# Designing a minibinder against a RelE/StbE toxin

How can a small protein hold on to a surface that mixes charge with grease? This site, on a bacterial type II toxin-antitoxin mRNA interferase toxin of the RelE/StbE family, is mostly helical and sets acidic and basic side chains among hydrophobic ones. A binder must cover nonpolar surface while offering charged groups partners that make up for displaced water.

Target: MLKIERTGLFEQTLDEMAILYEGIDILVEQRIVLFRKNSNDSRLDNHPLRKSMEGRWAFWVNDDIRIVYKWLGKATVRLLVIGAHEVVYQKKLS

Starting binder, 90 residues: MSKAEFELLKDMAEATSERIEEANTVIRVLREIRVVDYIRNKLIAAGGKSPEEVELIKSLDKIKAKLEKELEKVEEEEEEEGGGGEEEEQ

Structure prediction before any mutation:
């Protein structure tokens, strides 16, 4: 089972999403548990990102919302940000 | 409820328990309480009578009690930083 490190930016953007979209926080926690047990579950559409986001990955929360993350090597991931897919891939991340 | 659904709810409860002490704002503690309430409501809606369901409900009640204590602590800290003491001084 993967170890999940959650950044302050991820938590901040999750709080913002929970204000805008009722119930999204519940769904996010369900998706993170699913990802933690099997990152390749087809429901997540887990995939690497390209170009300005190269080296990072994303998985689905729903049709619109994505979580962007990166691998820290072994079986550990760092959740970076959550947001609508139209804007989340435009953020400058470290 | 299916075995897979029950295991998901159980895993969510365990993850919430692990995050209690990291929840350091009112908004974040309330978010964790919403997760606990959701899980409990799903178990009750499914019947909540099997030994496994009863034990998970008991665990959720303990987790929620800890979150409510954390909420009181965090509320006091935010009042000291943001608004000062009692507004009833006047």
């Amino acid at each position: 089972m993967l170890k999940i490190e959650r950044t302050g930016l991820f938590e901040q953007t999750l709080d913002e999403m929970a204000i805008l979209y009722e119930g999204i926080d519940i769904l996010v926690e369900q998706r993170i548990v699913l990802f933690r047990k099997n990152s390749n579950d087809s429901r997540l559409d887990n995939h690497p990102l390209r170009k300005s986001m190269e080296g990072r990955w994303a998985f689905w929360v729903n049709d619109d919302i994505r979580i962007v993350y990166k691998w820290l090597g072994k079986a550990t991931v760092r959740l970076l940000v959550i947001g609508a897919h139209e804007v989340v891939y435009q953020k400058k991340l470290s | 409820m299916s075995k897979a659904e029950f295991e998901l709810l159980k895993d969510m409860a365990e993850a919430t328990s692990e995050r209690i002490e990291e929840a350091n704002t009112v908004i974040r503690v309330l978010r964790e309480i919403r997760v606990v309430d959701y899980i409990r409501n799903k178990l009750i809606a499914a019947g909540g009578k099997s030994p496994e369901e009863v034990e998970l409900i008991k665990s959720l009640d303990k987790i929620k009690a800890k979150l409510e204590k954390e909420l009181e602590k965090v509320e006091e800290e935010e009042e000291e930083e943001g608004g000062g003491g009692e507004e009833e001084e006047q």

All structures and effects here come from a structure prediction model, and no binding was measured. Every mutation is in the binder, and each mutant is built on and compared with the incumbent, the best design so far.

## Helix 2 and its surroundings

Q: Binder V35 rests against target I26. Is V35L likely to make the binder stickier?

A: No, likely less sticky. Leucine reaches both target I26 and E29, while the salt bridge from binder R31 to target E29 disappears. The larger side chain may crowd this spot.

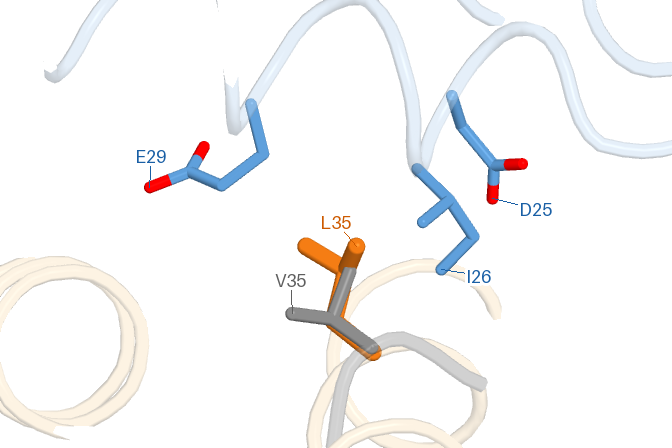
V35L near target D25, I26 and E29, with the old side chain gray, the new one orange and target residues blue. Throughout, dashed lines are the polar contacts of just the one model drawn; the text goes by what most predictions agree on, which may be fewer bonds.

Q: Binder E18 has no steady contact, and I27 lies against target D15. Is the E18K/I27Y mutant a stronger binder than the incumbent?

A: No, it is predicted to be far weaker. The model cannot place it reliably on the target. The bulky ring or the charge reversal could be responsible.

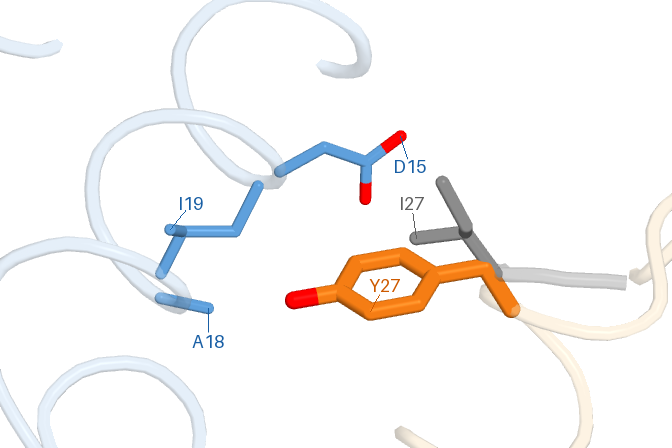
I27Y near target D15, A18 and I19.

Q: What is the likely effect of V35G, which removes the side chain resting on target I26?

A: Likely a loss in binding. Glycine only grazes target I26, and binder R31 again loses its bridge to target E29. With leucine also worse, valine seems about the size this spot accommodates, though glycine may loosen the helix too.

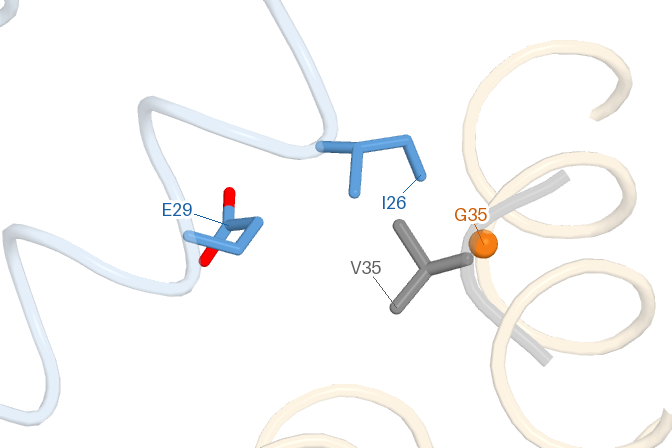
V35G near target I26 and E29.

Q: Binder R28 leans on target E11, and V35 on target I26. Should R28Y/V35N be considered a downgrade?

A: Yes, a large predicted downgrade, with no dependable binding arrangement. One mutation removes a positive charge beside an acid and the other puts a polar amide against a hydrocarbon, so either could contribute.

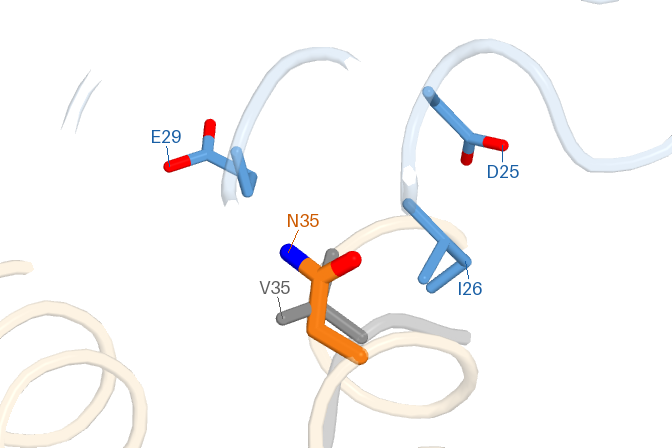
V35N near target D25, I26 and E29.

## The charged contacts

Q: Binder D11 touches target V33 and pairs with K37. Binder R31 forms salt bridges with target E11, D15 and E29, lies against L14 and D25, and sits near the like-charged R6. On a budget that covers only improvements, does D11E/R31A qualify?

A: It doesn't; predicted binding falls sharply and the binder's position becomes uncertain. Losing the arginine's network is the natural suspect, although this pair cannot isolate it.

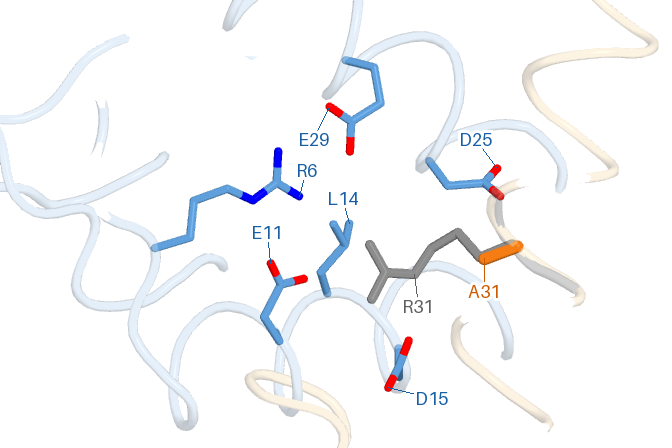
R31A, overlaid on the incumbent's pose, near target R6, E11, L14, D15, D25 and E29.

Q: Does D11S, replacing the binder aspartate that meets target V33 and K37, lose affinity?

A: No, predicted affinity is about preserved. Serine still touches target V33, but the K37 salt bridge is gone, as is the one from binder R31 to target E29. Neither bridge appears essential.

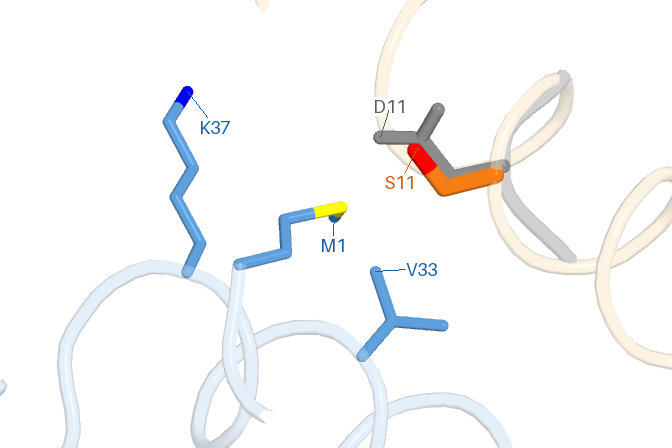
D11S near target M1, V33 and K37.

Q: Binder R28 contacts target E11, and R31 bridges target E11, D15 and E29. Is R28Y/R31W likely to make the binder stickier?

A: No, likely far less sticky, and no convincing complex emerges. Aromatic rings offer plenty of surface, but probably cannot replace positive charge among these carboxylates.

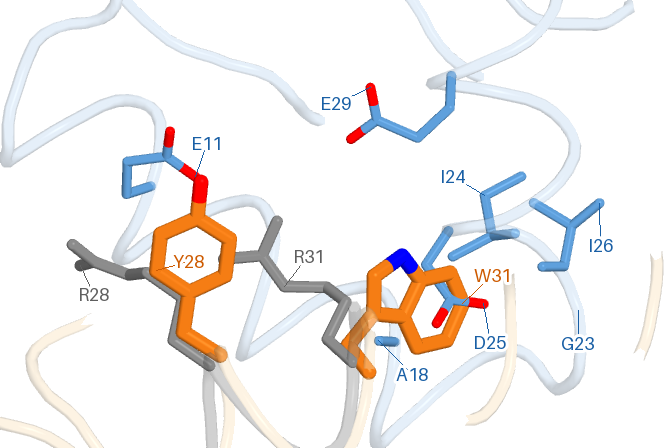
R31W and R28Y, overlaid on the incumbent's pose, near target E11, A18, D25, I26 and E29.

Q: Binder R34 forms a salt bridge with target D25. Is the R34Q mutant a stronger binder than the incumbent?

A: No, it is predicted to be much weaker, and the model finds no trustworthy placement. Glutamine can donate hydrogen bonds but is shorter and neutral. Even this one arginine contact seems to matter greatly.

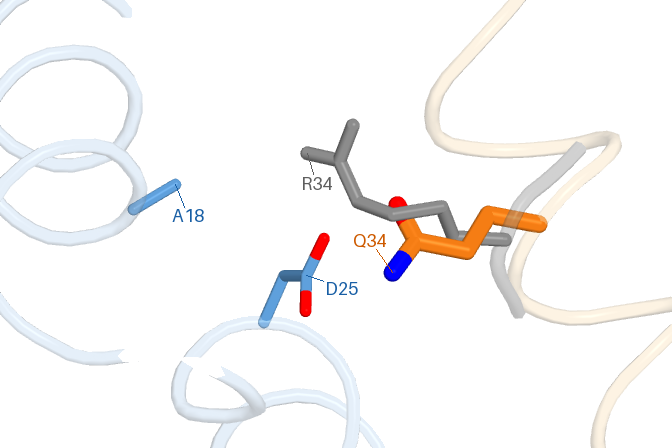
R34Q near target A18 and D25.

Q: Besides its salt bridges, binder R31 touches target L14. What is the likely effect of R31L?

A: Likely a large loss in binding, with the docking left unresolved. This single mutation shows that R31 matters in its own right. Leucine might suit target L14, but offers the surrounding acids nothing.

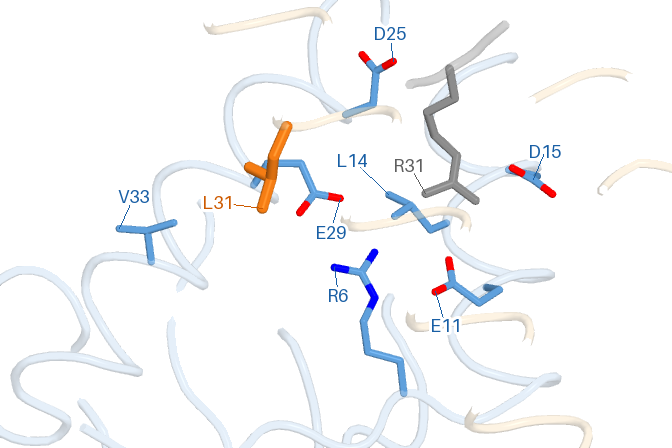
R31L, overlaid on the incumbent's pose, near target R6, E11, L14, D15, D25 and E29.

Q: R31P puts proline at that same contact with target E11, D15 and E29. Is it a downgrade?

A: Yes, a severe one in the prediction, again without a reliable complex. Proline removes the charge and lacks the backbone NH needed for helical hydrogen bonding, so it may also distort helix 2.

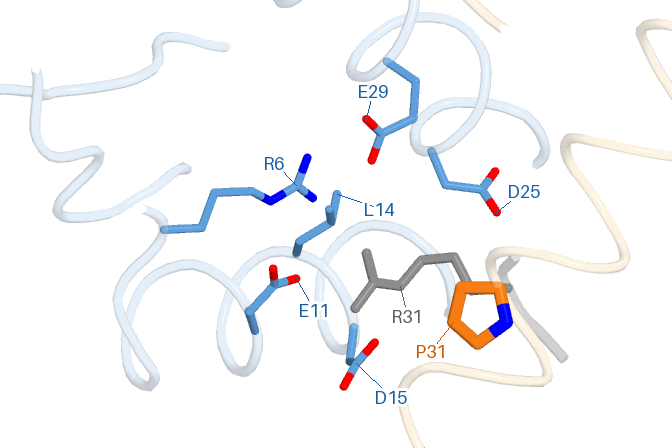
R31P, overlaid on the incumbent's pose, near target R6, E11, L14, D15, D25 and E29.

Q: Binder R31 pairs with target E11, D15 and E29, and R34 with target D25. If only gains are worth ordering, does R31F/R34Y qualify?

A: It doesn't; computed binding drops steeply and the model cannot settle on a position. Each arginine has already proved sensitive alone, and these rings presumably leave the target's acids short of partners.

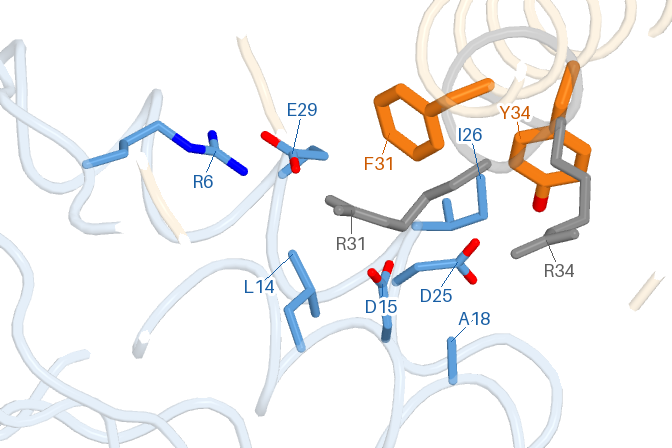
R31F and R34Y, overlaid on the incumbent's pose, near target L14, D15, A18, D25, I26 and E29.

## Across helices 1 and 2

Q: Binder R19 pairs with target E29 while lying against the like-charged target R6. Does R19G lose affinity?

A: Yes, much of the predicted affinity is lost. Glycine makes no steady contact, and binder R31 also lets go of target E29. Binder M12 gains contact with target V33, but binder R28 and E32 approach like charges, target R6 and E29 respectively. The arginine's contacts, and perhaps its support of the helix, apparently outweigh any repulsion from R6.

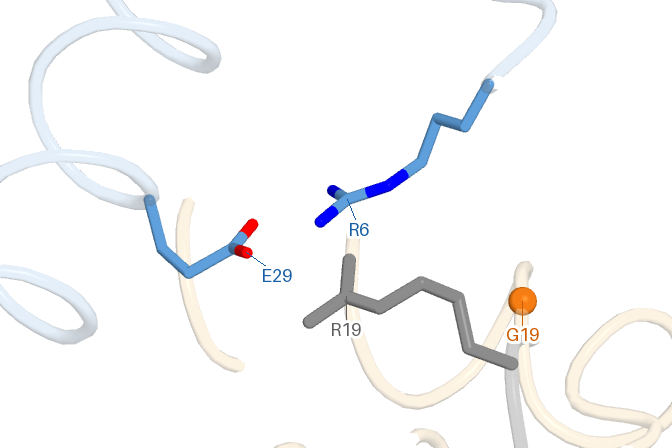
R19G near target R6 and E29.

Q: Binder D11 meets target V33 and K37, while E18 has no steady partner. Is D11E/E18S likely to make the binder stickier?

A: Yes, likely stickier, and this mutant becomes the incumbent. Binder E11 lies against target M1, V33 and K37, without the K37 salt bridge, and S18 makes no steady contact. Binder R31 loses its bridge to target E29. Glutamate's extra reach may help, but the credit belongs to the pair. The result also strengthens the case against R31A in the earlier D11E/R31A mutant.

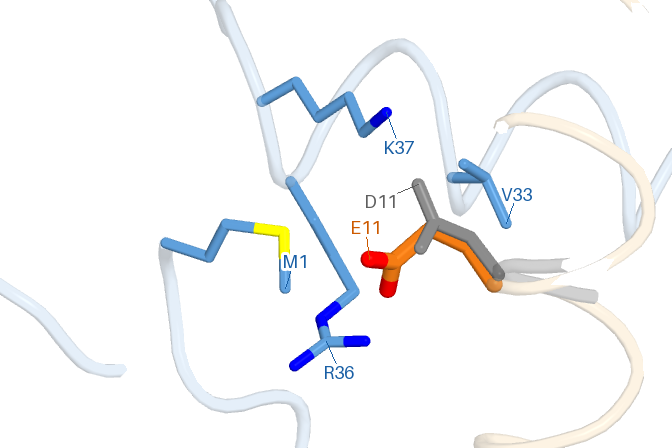
D11E near target M1, V33, R36 and K37.

Q: Binder I27 touches target D15, and R28 touches target E11. Is the I27R/R28F mutant a stronger binder than the incumbent?

A: No, far weaker by prediction. Both new side chains keep those partners, while binder E32 comes close to the like-charged target E29. That repulsion or the lost charge at position 28 may contribute, but the contacts alone hardly explain so large a drop.

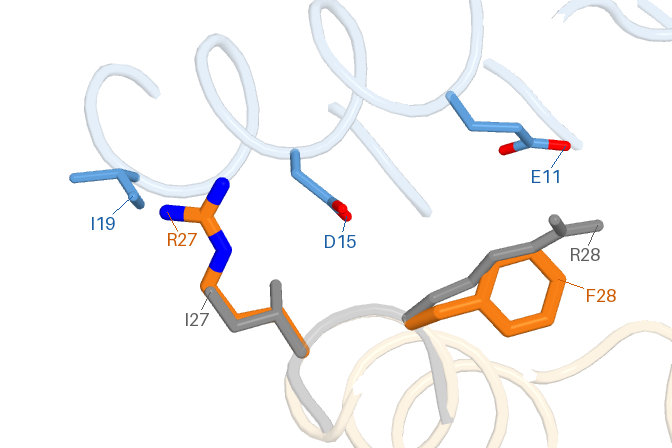
R28F and I27R near target E11, D15 and I19.

Q: What is the likely effect of R34K at the binder's salt bridge to target D25?

A: Likely a large loss in binding. Lysine still forms the bridge, so charge alone seems insufficient. Arginine's flat guanidinium group can offer a carboxylate two hydrogen bonds at once, a geometry that neither lysine nor glutamine reproduces.

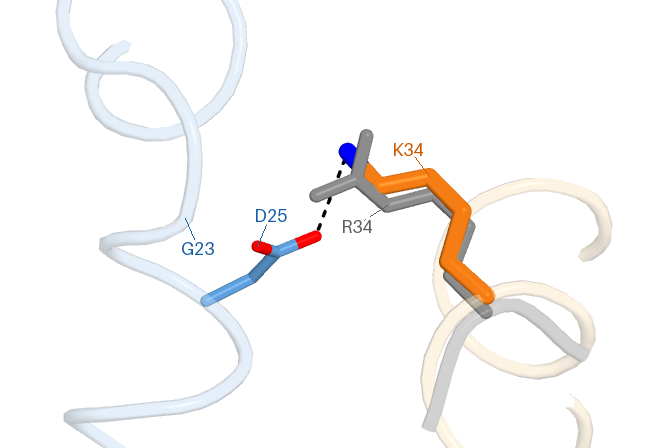
R34K near target G23 and D25.

Q: Binder R19 meets target R6 and E29, and R34 pairs with target D25. Should R19Q/R34H count as a downgrade?

A: Yes, a major predicted downgrade, leaving no credible docking. Both replacements are shorter and largely uncharged, so two salt bridges are probably forfeited together.

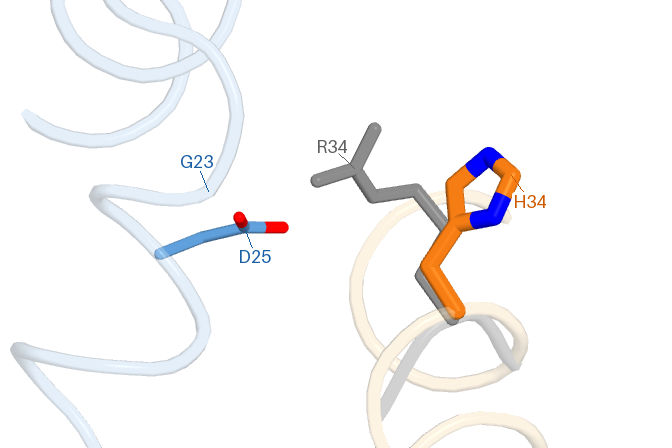
R34H, overlaid on the incumbent's pose, near target G23 and D25.

Q: Binder I27 lies against target D15, and V29 has no steady contact. With room in the budget only for improvements, does I27R/V29A qualify?

A: It qualifies; predicted binding goes up, and both mutations join the incumbent. Binder R27 touches target D15 and now I19, while A29 stays out of contact. Arginine's long chain and charge plausibly suit this mixed patch, although no salt bridge appears and V29A may contribute. In hindsight, R28F is the likelier source of the I27R/R28F loss.

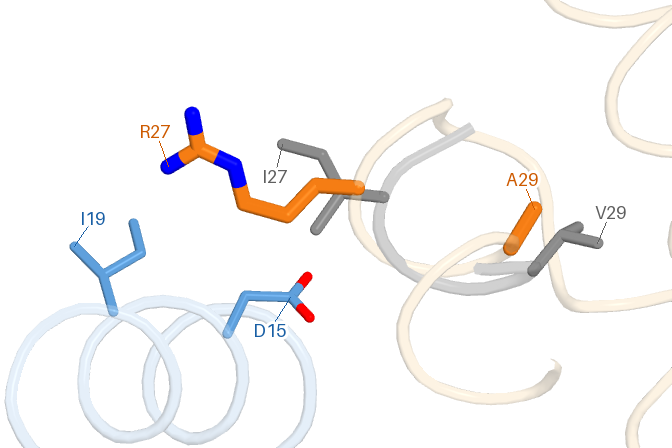
I27R and V29A, with target D15 and I19.

Q: Binder L8 nestles against target Q30 and V33. Does L8M lose affinity?

A: No, it gains predicted affinity and becomes the incumbent. Methionine keeps both contacts and adds target L34. Its longer, flexible side chain probably reaches hydrophobic surface that branched leucine misses.

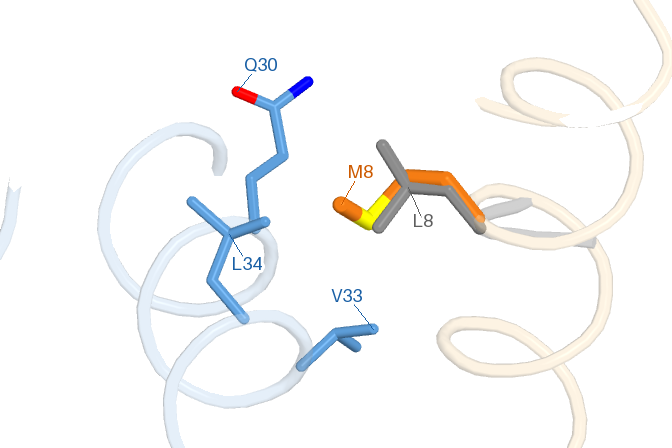
L8M near target Q30, V33 and L34.

## The whole interface

The best design overall carries L8M, D11E, E18S, I27R and V29A. It is predicted to bind far better than the start, with a confidently modelled interface.

Final binder: MSKAEFEMLKEMAEATSSRIEEANTVRRALREIRVVDYIRNKLIAAGGKSPEEVELIKSLDKIKAKLEKELEKVEEEEEEEGGGGEEEEQ

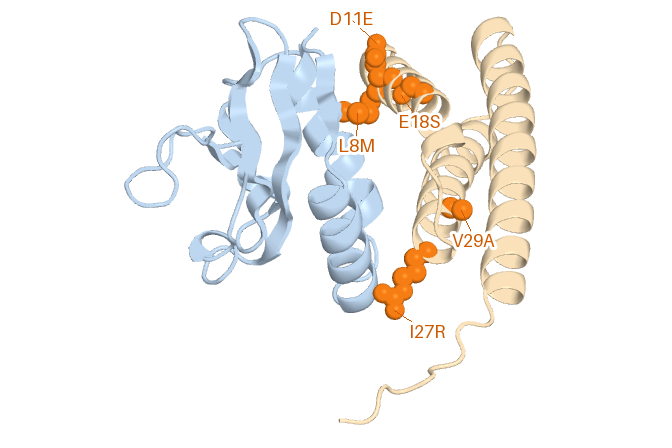
The final complex, with the target pale blue, the binder pale orange and side chains that differ from the start shown as orange spheres.

The predictions favor arginines facing the target's acids. In the final model, binder R31 bridges target E11 and D15 and hydrogen-bonds to the E11 backbone, binder R34 pairs with target D25, and binder R19 with target E29. Binder R28 also bridges target E11 and looks worth keeping, though it was never changed alone.

Around this core, they favor side chains sized to the surface: methionine at binder position 8 for target V33 and L34, and valine at 35 for target I26. Binder M12 and Y38 both meet target Q30 but remain untested. Two further choices are supported only as parts of pairs: arginine at 27, against target D15 and I19, and glutamate at 11, which finally touches target M1 and V33 and bridges R36.

The predictions disfavor trading R19, R28, R31 or R34 for neutral or aromatic residues, substituting even lysine at 34, and putting leucine or glycine at 35.